Q: The target is the tRNA(fMet)-specific endonuclease VapC from Methanobacteriaceae: MIFIDTGFIVGLVDSNDQWHNHAASLVSKINNEKRVICNAVIIESLNTIGKRLGSEAIKQLYINLKENFIIYNENRALYDKAVSTQIKYGGKLSLADSIIIEIMKELNITKIVSFDHHFDNKEKIVRIAH

The starting design is an 80-residue minibinder: MKLTESQRSVYSELDGEDQELFLELAKTGLLAIHAIIVYLRLFGEGAPGNSPAARKRKKKIYRKFLKKEVKKNRKYLAAQ

Structure prediction before any mutation:
Amino acid sequence: MIFIDTGFIVGLVDSNDQWHNHAASLVSKINNEKRVICNAVIIESLNTIGKRLGSEAIKQLYINLKENFIIYNENRALYDKAVSTQIKYGGKLSLADSIIIEIMKELNITKIVSFDHHFDNKEKIVRIAH
Amino acid sequence: MKLTESQRSVYSELDGEDQELFLELAKTGLLAIHAIIVYLRLFGEGAPGNSPAARKRKKKIYRKFLKKEVKKNRKYLAAQ
Repeated sequence: MIFIDTGFIVGLVDSNDQWHNHAASLVSKINNEKRVICNAVIIESLNTIGKRLGSEAIKQLYINLKENFIIYNENRALYDKAVSTQIKYGGKLSLADSIIIEIMKELNITKIVSFDHHFDNKEKIVRIAH
Repeated sequence: MKLTESQRSVYSELDGEDQELFLELAKTGLLAIHAIIVYLRLFGEGAPGNSPAARKRKKKIYRKFLKKEVKKNRKYLAAQ
């Protein structure tokens, strides 16, 4: 299993994104993996893509996130852990990144596809960016 | 190969060579997401340009896009 963050999704679907070519090049490495996202990733992805590409892109991205990814539904207990993790790192991690770290711990996932350096040297996480 | 609902929706609107190119992207399911979004920005509800000439230009644009994406996918697989 591998976790997928917003940067990969946005990079994959927006040709003008600075990470587009990086995201496209990673597809062959992760296509056969069980790929996990969470609601925080869905929220960020739809907000970003909707703003850039409009309503039809929102509709299709949402359908395709459900078709191509395992969706973890974070509950209050997970949020409580994520807020504690955010506090542990002095508020320098976003709540979304802290949620991702706690899901990865709960599911024993060690690999994340991300262009965000904030995952470097965090917990037992190995960041895949190339 | 079994297409997802959204993949089938786009595939059914394509013809000939475009169907073959789209299927190649659908084997790498994540690349199909990008191809579906590009299709709907060109041909979806509210997309500008509905004249026969505009549709012809959009078809050429989409085929060029599909060829480029297939070539990229093959290049990245070869680099593995």

A: Every structure and outcome here is computed, so each verdict is a prediction and none is a measurement.

Q: With isoleucine in place of the binder's Thr4, is the design predicted to bind the target worse?

A: Yes, far worse. Thr4, in a loop near the binder's N-terminus, rests against the target's Glu67 and hydrogen bonds to it. With isoleucine, the complex has no reliable predicted arrangement. The new side chain has no hydroxyl, so the missing bond is a likely cause.

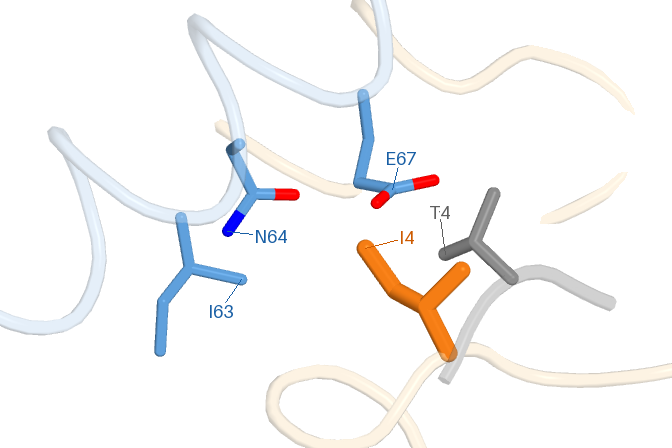
Isoleucine in place of Thr4 near the target's Ile63, Asn64 and Glu67, with the old side chain gray, the new one orange and target residues blue. Only one of the repeated predictions is pictured each time, with dashes for its possible hydrogen bonds; the text follows the consensus of the predictions, so the two can differ.

Q: What does isoleucine in place of His34 do to predicted affinity?

A: It lowers it. From the binder's third helix, His34 lies against the target's Val13 and His20 and hydrogen bonds to Ser15. Isoleucine still touches Val13 and Ser15 but loses the bond and His20, while the binder's Leu77 leaves the target's Ser28. This partly polar patch seems to suit a polar ring.

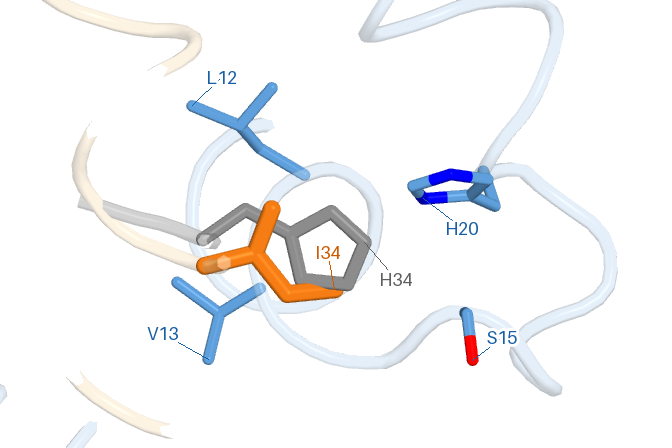
Isoleucine in place of His34, with the target's Val13, Ser15 and His20.

Q: Is a design with phenylalanine in place of Leu30, arginine in place of Leu31 and valine in place of Ile33 a stronger or weaker predicted binder than the current lead?

A: Much weaker, with no trustworthy docking. In the lead, Leu30 nestles among the target's Phe8, Val27, Ile30, Arg35 and Phe69, Leu31 touches Val27, and Ile33 meets Asn64 and Asn68. Bulk, charge and lost reach could each disturb this stretch of the third helix, and this design cannot separate them.

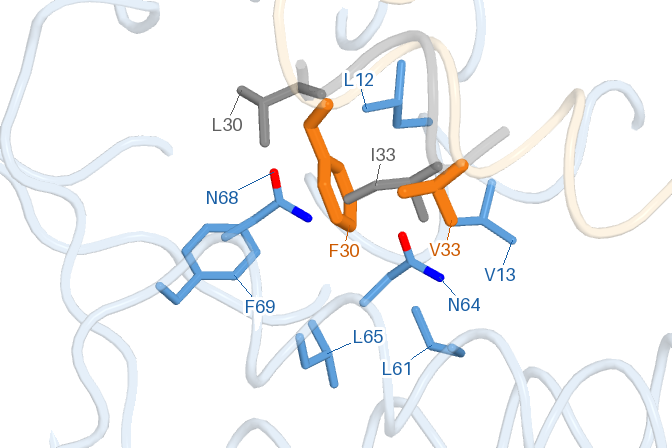
Phenylalanine in place of Leu30 and valine in place of Ile33, near the target's Leu12, Asn64, Asn68 and Phe69.

Q: Would ordering isoleucine in place of Leu30 be expected to give me a better binder?

A: No, a far worse one. Leucine's fit in that largely hydrophobic pocket gives way to an uncertain placement of the binder. Isoleucine is the same size but branches closer to the backbone, which suggests that shape matters here.

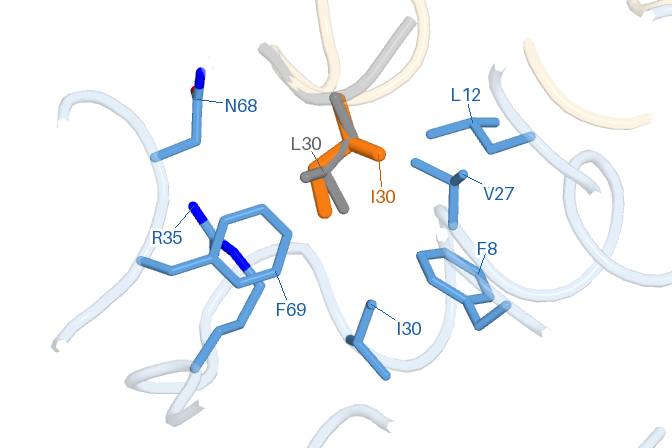
Isoleucine in place of Leu30, among the target's Phe8, Val27, Ile30 and Phe69.

Q: Does methionine in place of Arg41 give the target a stronger predicted partner?

A: No, a weaker one. Both side chains reach from the third helix to the target's Leu53. Elsewhere, the binder's Ser6 loses its backbone hydrogen bond to the target's Glu67, and Tyr76 slides from the target's Ala24 and Ser25 to Ser28. Arginine's charge may help, given the target's nearby Glu56, but the local contact doesn't explain the drop.

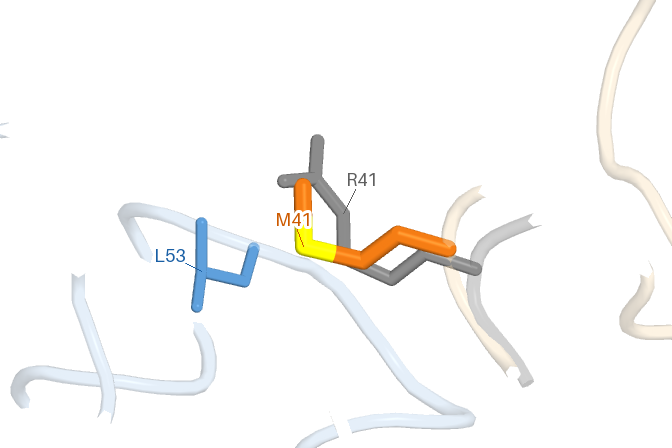
Methionine in place of Arg41, beside the target's Leu53.

Q: Is valine in place of Ile37 expected to make binding worse?

A: Yes, worse. Ile37, on the third helix, fills a nonpolar patch formed by the target's Val13, Ala57 and Leu61. Valine only grazes Val13, Leu53 and Ala57, and the binder's Leu77 and Gln80 both let go of the target's Ser28. The shorter side chain probably leaves the patch underfilled.

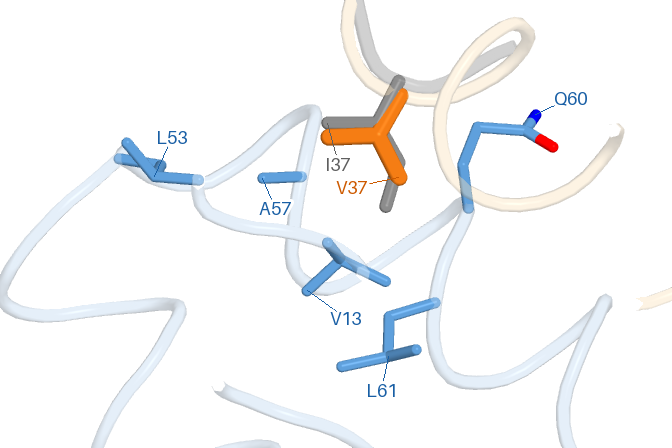
Valine in place of Ile37, with the target's Val13, Leu53, Ala57 and Leu61.

Q: What happens to modelled affinity with glutamate in place of Ser6 and histidine in place of both Tyr76 and Leu77?

A: It falls sharply, and no dependable complex emerges. In the lead, Ser6 on the first helix hydrogen bonds to the target's Asn64 and Glu67. On the fourth helix, Tyr76 covers the target's Ala24 and Ser25, and Leu77 touches Ser28. Glutamate could repel Glu67, but the histidines may also contribute.

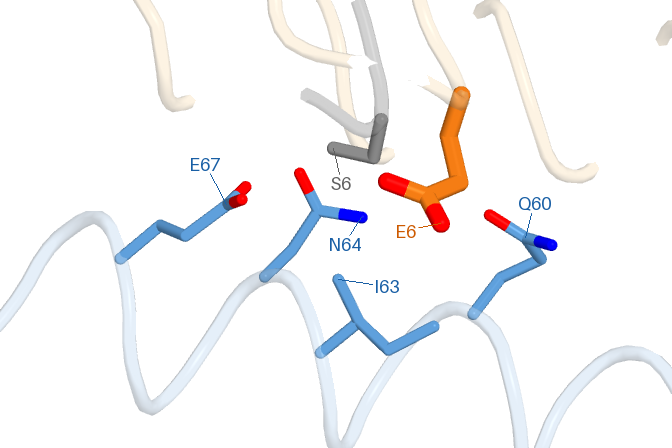
Glutamate in place of Ser6, near the target's Gln60, Asn64 and Glu67.

Q: Is valine in place of Leu30 predicted to be stronger or weaker than the current lead?

A: Weaker, and the binder's position is again in doubt. Valine branches early, like isoleucine, and is smaller, so it probably cannot reach as leucine does toward the target's Phe8 and Phe69.

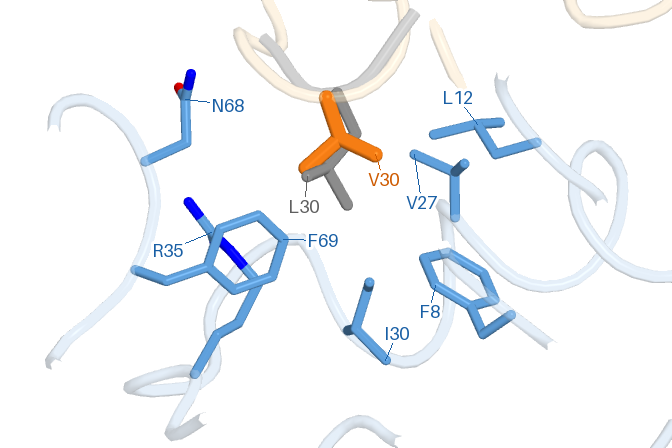
Valine in place of Leu30, among the target's Phe8, Val27, Ile30 and Phe69.

Q: Should I expect a better binder from glutamate in place of Leu31, lysine in place of Glu45 and threonine in place of Glu69?

A: No, a worse one. Position 31 still touches the target's Val27, loop position 45 still skims Glu56, and position 69 on the fourth helix loses its faint contact with His20. A charge against nonpolar Val27 is a plausible cost, though no change is isolated.

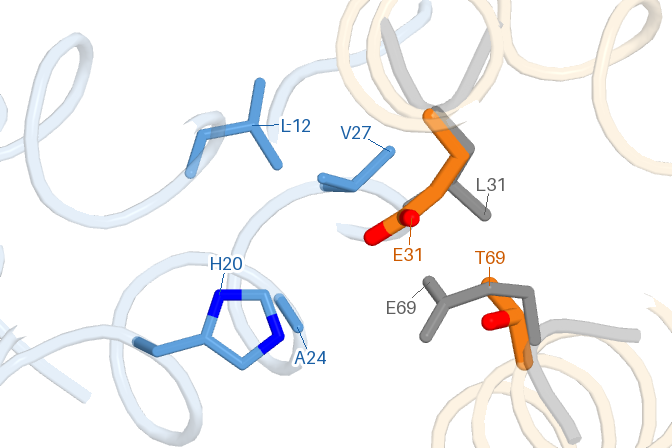
Glutamate in place of Leu31 and threonine in place of Glu69, near the target's His20, Ala24 and Val27.

Q: Would aspartate in place of Ser6 make a stronger partner in the predictions?

A: No, a much weaker one. Serine's hydrogen bonds to the target's Asn64 and Glu67 give way to a complex too uncertain to read. Aspartate replaces a hydrogen bond donor with a negative charge beside Glu67, so repulsion is a reasonable inference, and it fits the earlier glutamate design too.

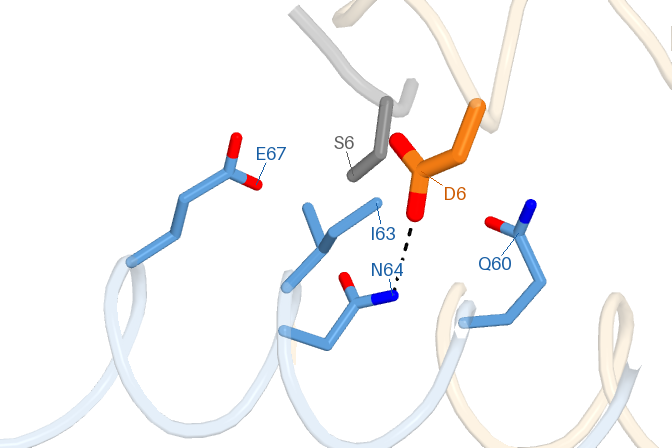
Aspartate in place of Ser6, near the target's Asn64 and Glu67.

Q: Is phenylalanine in place of Leu30, on its own, predicted to bind worse?

A: Yes, far worse, with no credible binding arrangement. The ring is probably too bulky for the pocket by the target's Phe8 and Phe69. This change alone could account for the earlier combination that included it, and leucine outperforms smaller, equal-sized and larger replacements.

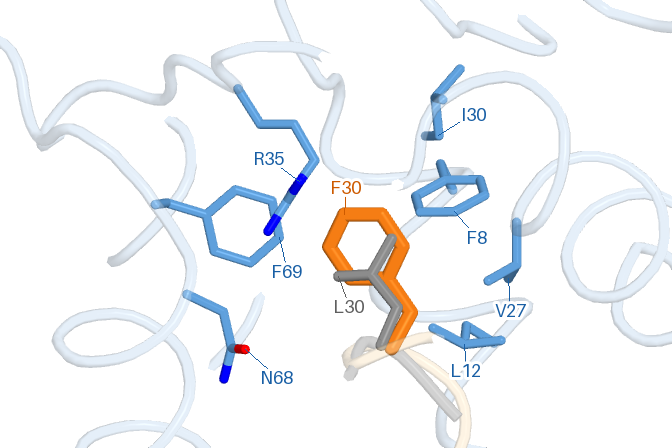
Phenylalanine in place of Leu30, among the target's Phe8, Val27, Ile30 and Phe69.

Q: What does arginine in place of Tyr76 do to computed affinity?

A: It raises it greatly, and this design becomes the current lead. Arginine lies over the target's Ala24 and Ser25 just as tyrosine does, and the binder's Gln80 gains a hydrogen bond to the backbone of Ser25. However, the binder's Ser6, Leu30 and Leu77 lose the target's Asn64, Ile30 and Ser28, respectively. A flexible, charged side chain may suit this fairly polar surface, but the contacts don't explain so large a gain.

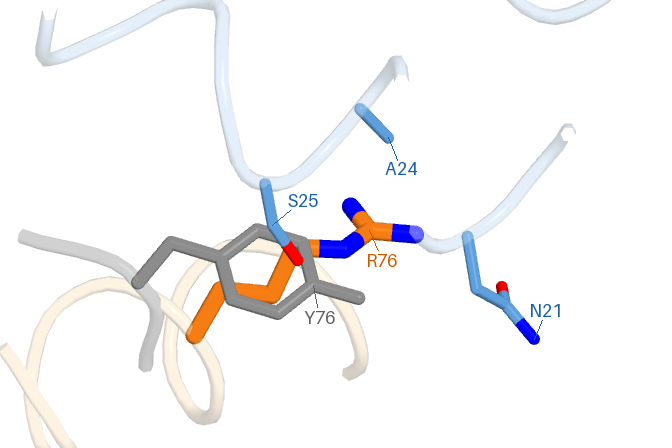
Arginine in place of Tyr76, with the target's Asn21, Ala24 and Ser25.

Q: With methionine in place of Thr28, proline in place of Gly29 and arginine in place of Leu40, is predicted binding stronger or weaker than the current lead's?

A: Stronger, so all three join Arg76 in the current lead. In the loop before the third helix, Thr28 touches only the target's Val27, whereas methionine also reaches Ser28 and Asn31. Proline brushes the target's Asn31 and, unlike glycine, Asn68, and may stiffen the helix's start. Arg40 keeps leucine's contacts with the target's Glu56 and Gln60 while adding a charge that complements Glu56. The binder's Leu30 regains the target's Ile30, and Gln80 loses its bond to Ser25. No single change can take the credit.

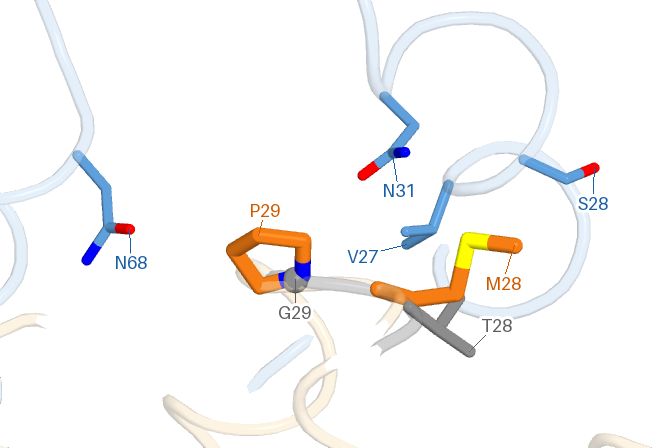
Methionine in place of Thr28 and proline in place of Gly29, with the target's Val27, Ser28, Asn31 and Asn68.

Q: Would ordering proline in place of Glu45 be expected to get me a better binder?

A: No, an equivalent one, so the lead stays. Either residue only skims the target's Glu56, suggesting that this loop position matters little.

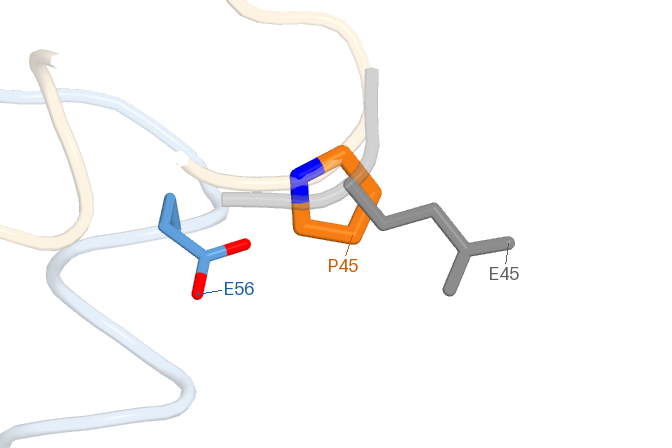
Proline in place of Glu45, near the target's Glu56.

Q: Does tryptophan in place of Ile37 offer the target a stronger modelled partner?

A: No, a far weaker one. Tryptophan keeps the target's Val13, Ala57 and Leu61, adds Gln60 and hydrogen bonds to Asn64, but the binder shifts. Its Leu30 and Ile33 pick up the target's Asn31 and Leu12, while Met28 loses Val27 and Ser28, and Leu31 loses Ala24. Taken with valine, this suggests a patch sized for isoleucine.

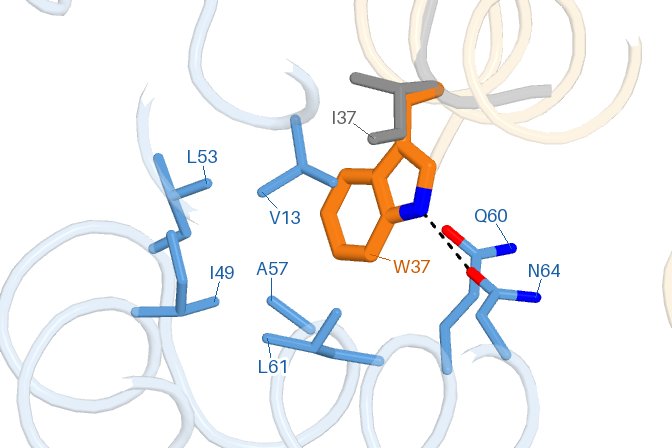
Tryptophan in place of Ile37, with the old binder laid onto the new pose, near the target's Val13, Ala57, Leu61 and Asn64.

Q: Is binding predicted to be worse with tyrosine in place of Lys27, methionine in place of Leu31 and threonine in place of Arg40?

A: Yes, worse. Position 27, on the second helix, still grazes the target's Asn31, position 31 keeps Ala24 and Val27, and position 40 keeps Glu56 and Gln60. Losing the positive charge near Glu56 might matter, but the unchanged contacts don't identify a cause.

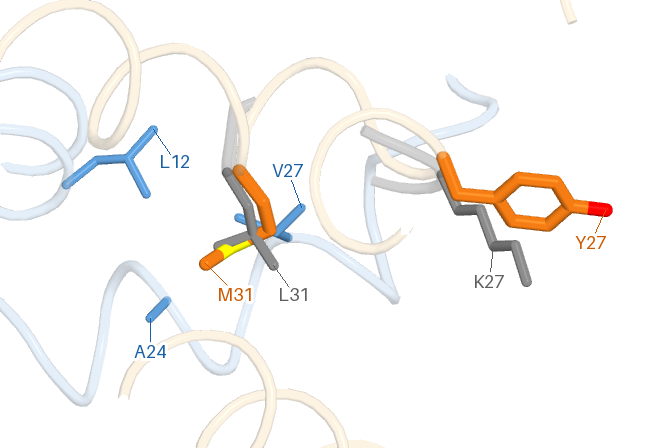
Methionine in place of Leu31 and tyrosine in place of Lys27, with the target's Leu12, Ala24 and Val27.

Q: How does histidine in place of Ile33 affect expected affinity?

A: It lowers it greatly. Isoleucine sits against the target's Asn64 and Asn68, whereas histidine hydrogen bonds to Asn64 and trades Asn68 for Val13. The binder's Ser6 and Ile37 gain contact with the target's Gln60, and Gly46 bonds to Glu56, but Thr4 loses its packing against Glu67, and Arg40 against Glu56. The new hydrogen bonds apparently cannot make up for disturbed packing.

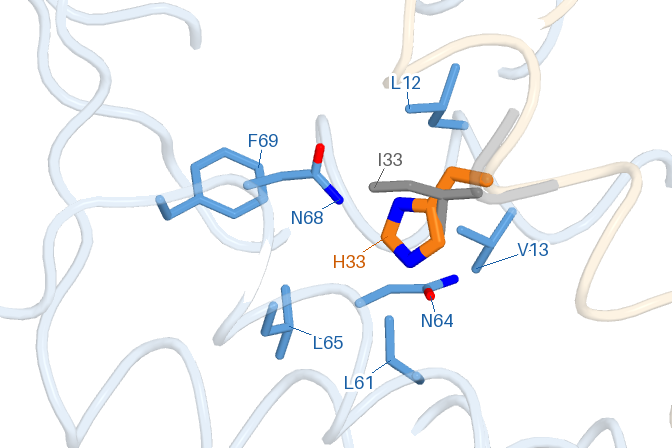
Histidine in place of Ile33, with the target's Val13, Asn64 and Asn68.

Q: Is leucine in place of Ile36 a stronger or weaker predicted binder than the current lead?

A: Weaker. In the lead, Ile36 on the third helix lightly touches the target's Gln60 and Asn64, and leucine keeps only the faint Asn64 contact. So small a difference doesn't readily explain the result.

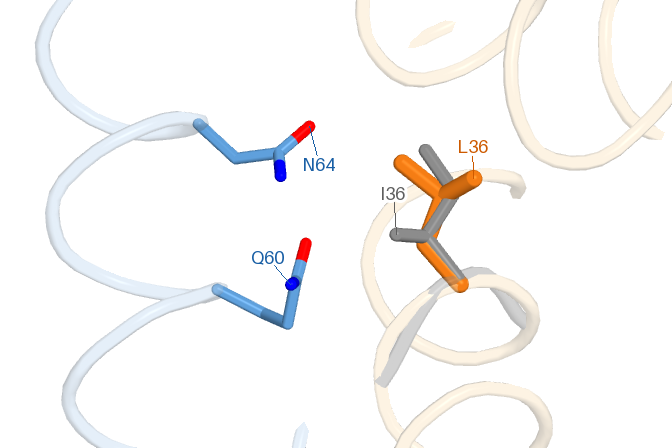
Leucine in place of Ile36, with the target's Gln60 and Asn64.

Q: Which design is best overall?

A: The one carrying Met28, Pro29, Arg40 and Arg76, which has a confidently modelled interface and is predicted to bind far better than the start: MKLTESQRSVYSELDGEDQELFLELAKMPLLAIHAIIVYRRLFGEGAPGNSPAARKRKKKIYRKFLKKEVKKNRKRLAAQ

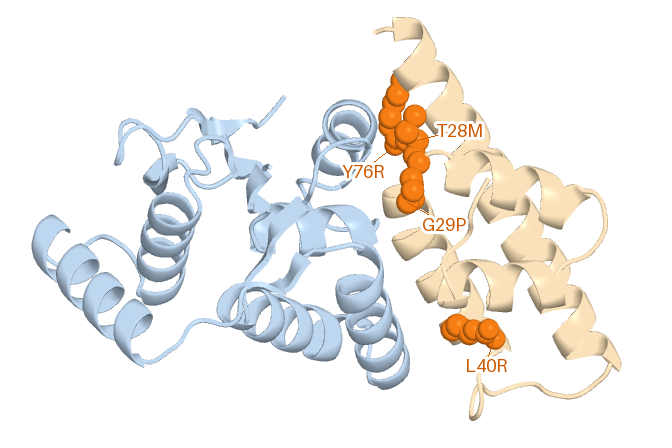
The final complex, with the target pale blue, the binder pale orange and side chains that differ from the start as orange spheres.

Q: What does this target want from a binder?

A: The predictions favor closely fitted hydrophobic side chains on the binder's third helix: Leu30 in the pocket by the target's Phe8 and Phe69, Ile33 against Asn64 and Asn68, and Ile37 on Val13, Ala57 and Leu61. They also favor keeping His34 by the target's Val13 and His20, Ile36, Arg41 by Leu53, and the small hydroxyl side chains of Thr4 and Ser6 at Glu67. The binder's Arg76, over the target's Ala24 and Ser25, is the clearest single gain, while Met28, Pro29 and Arg40 are supported only as a group.

They disfavor a negative charge or a lost hydroxyl beside the target's Glu67, resizing or reshaping the binder's Leu30 or Ile37, and giving up a snug fit for extra hydrogen bonds.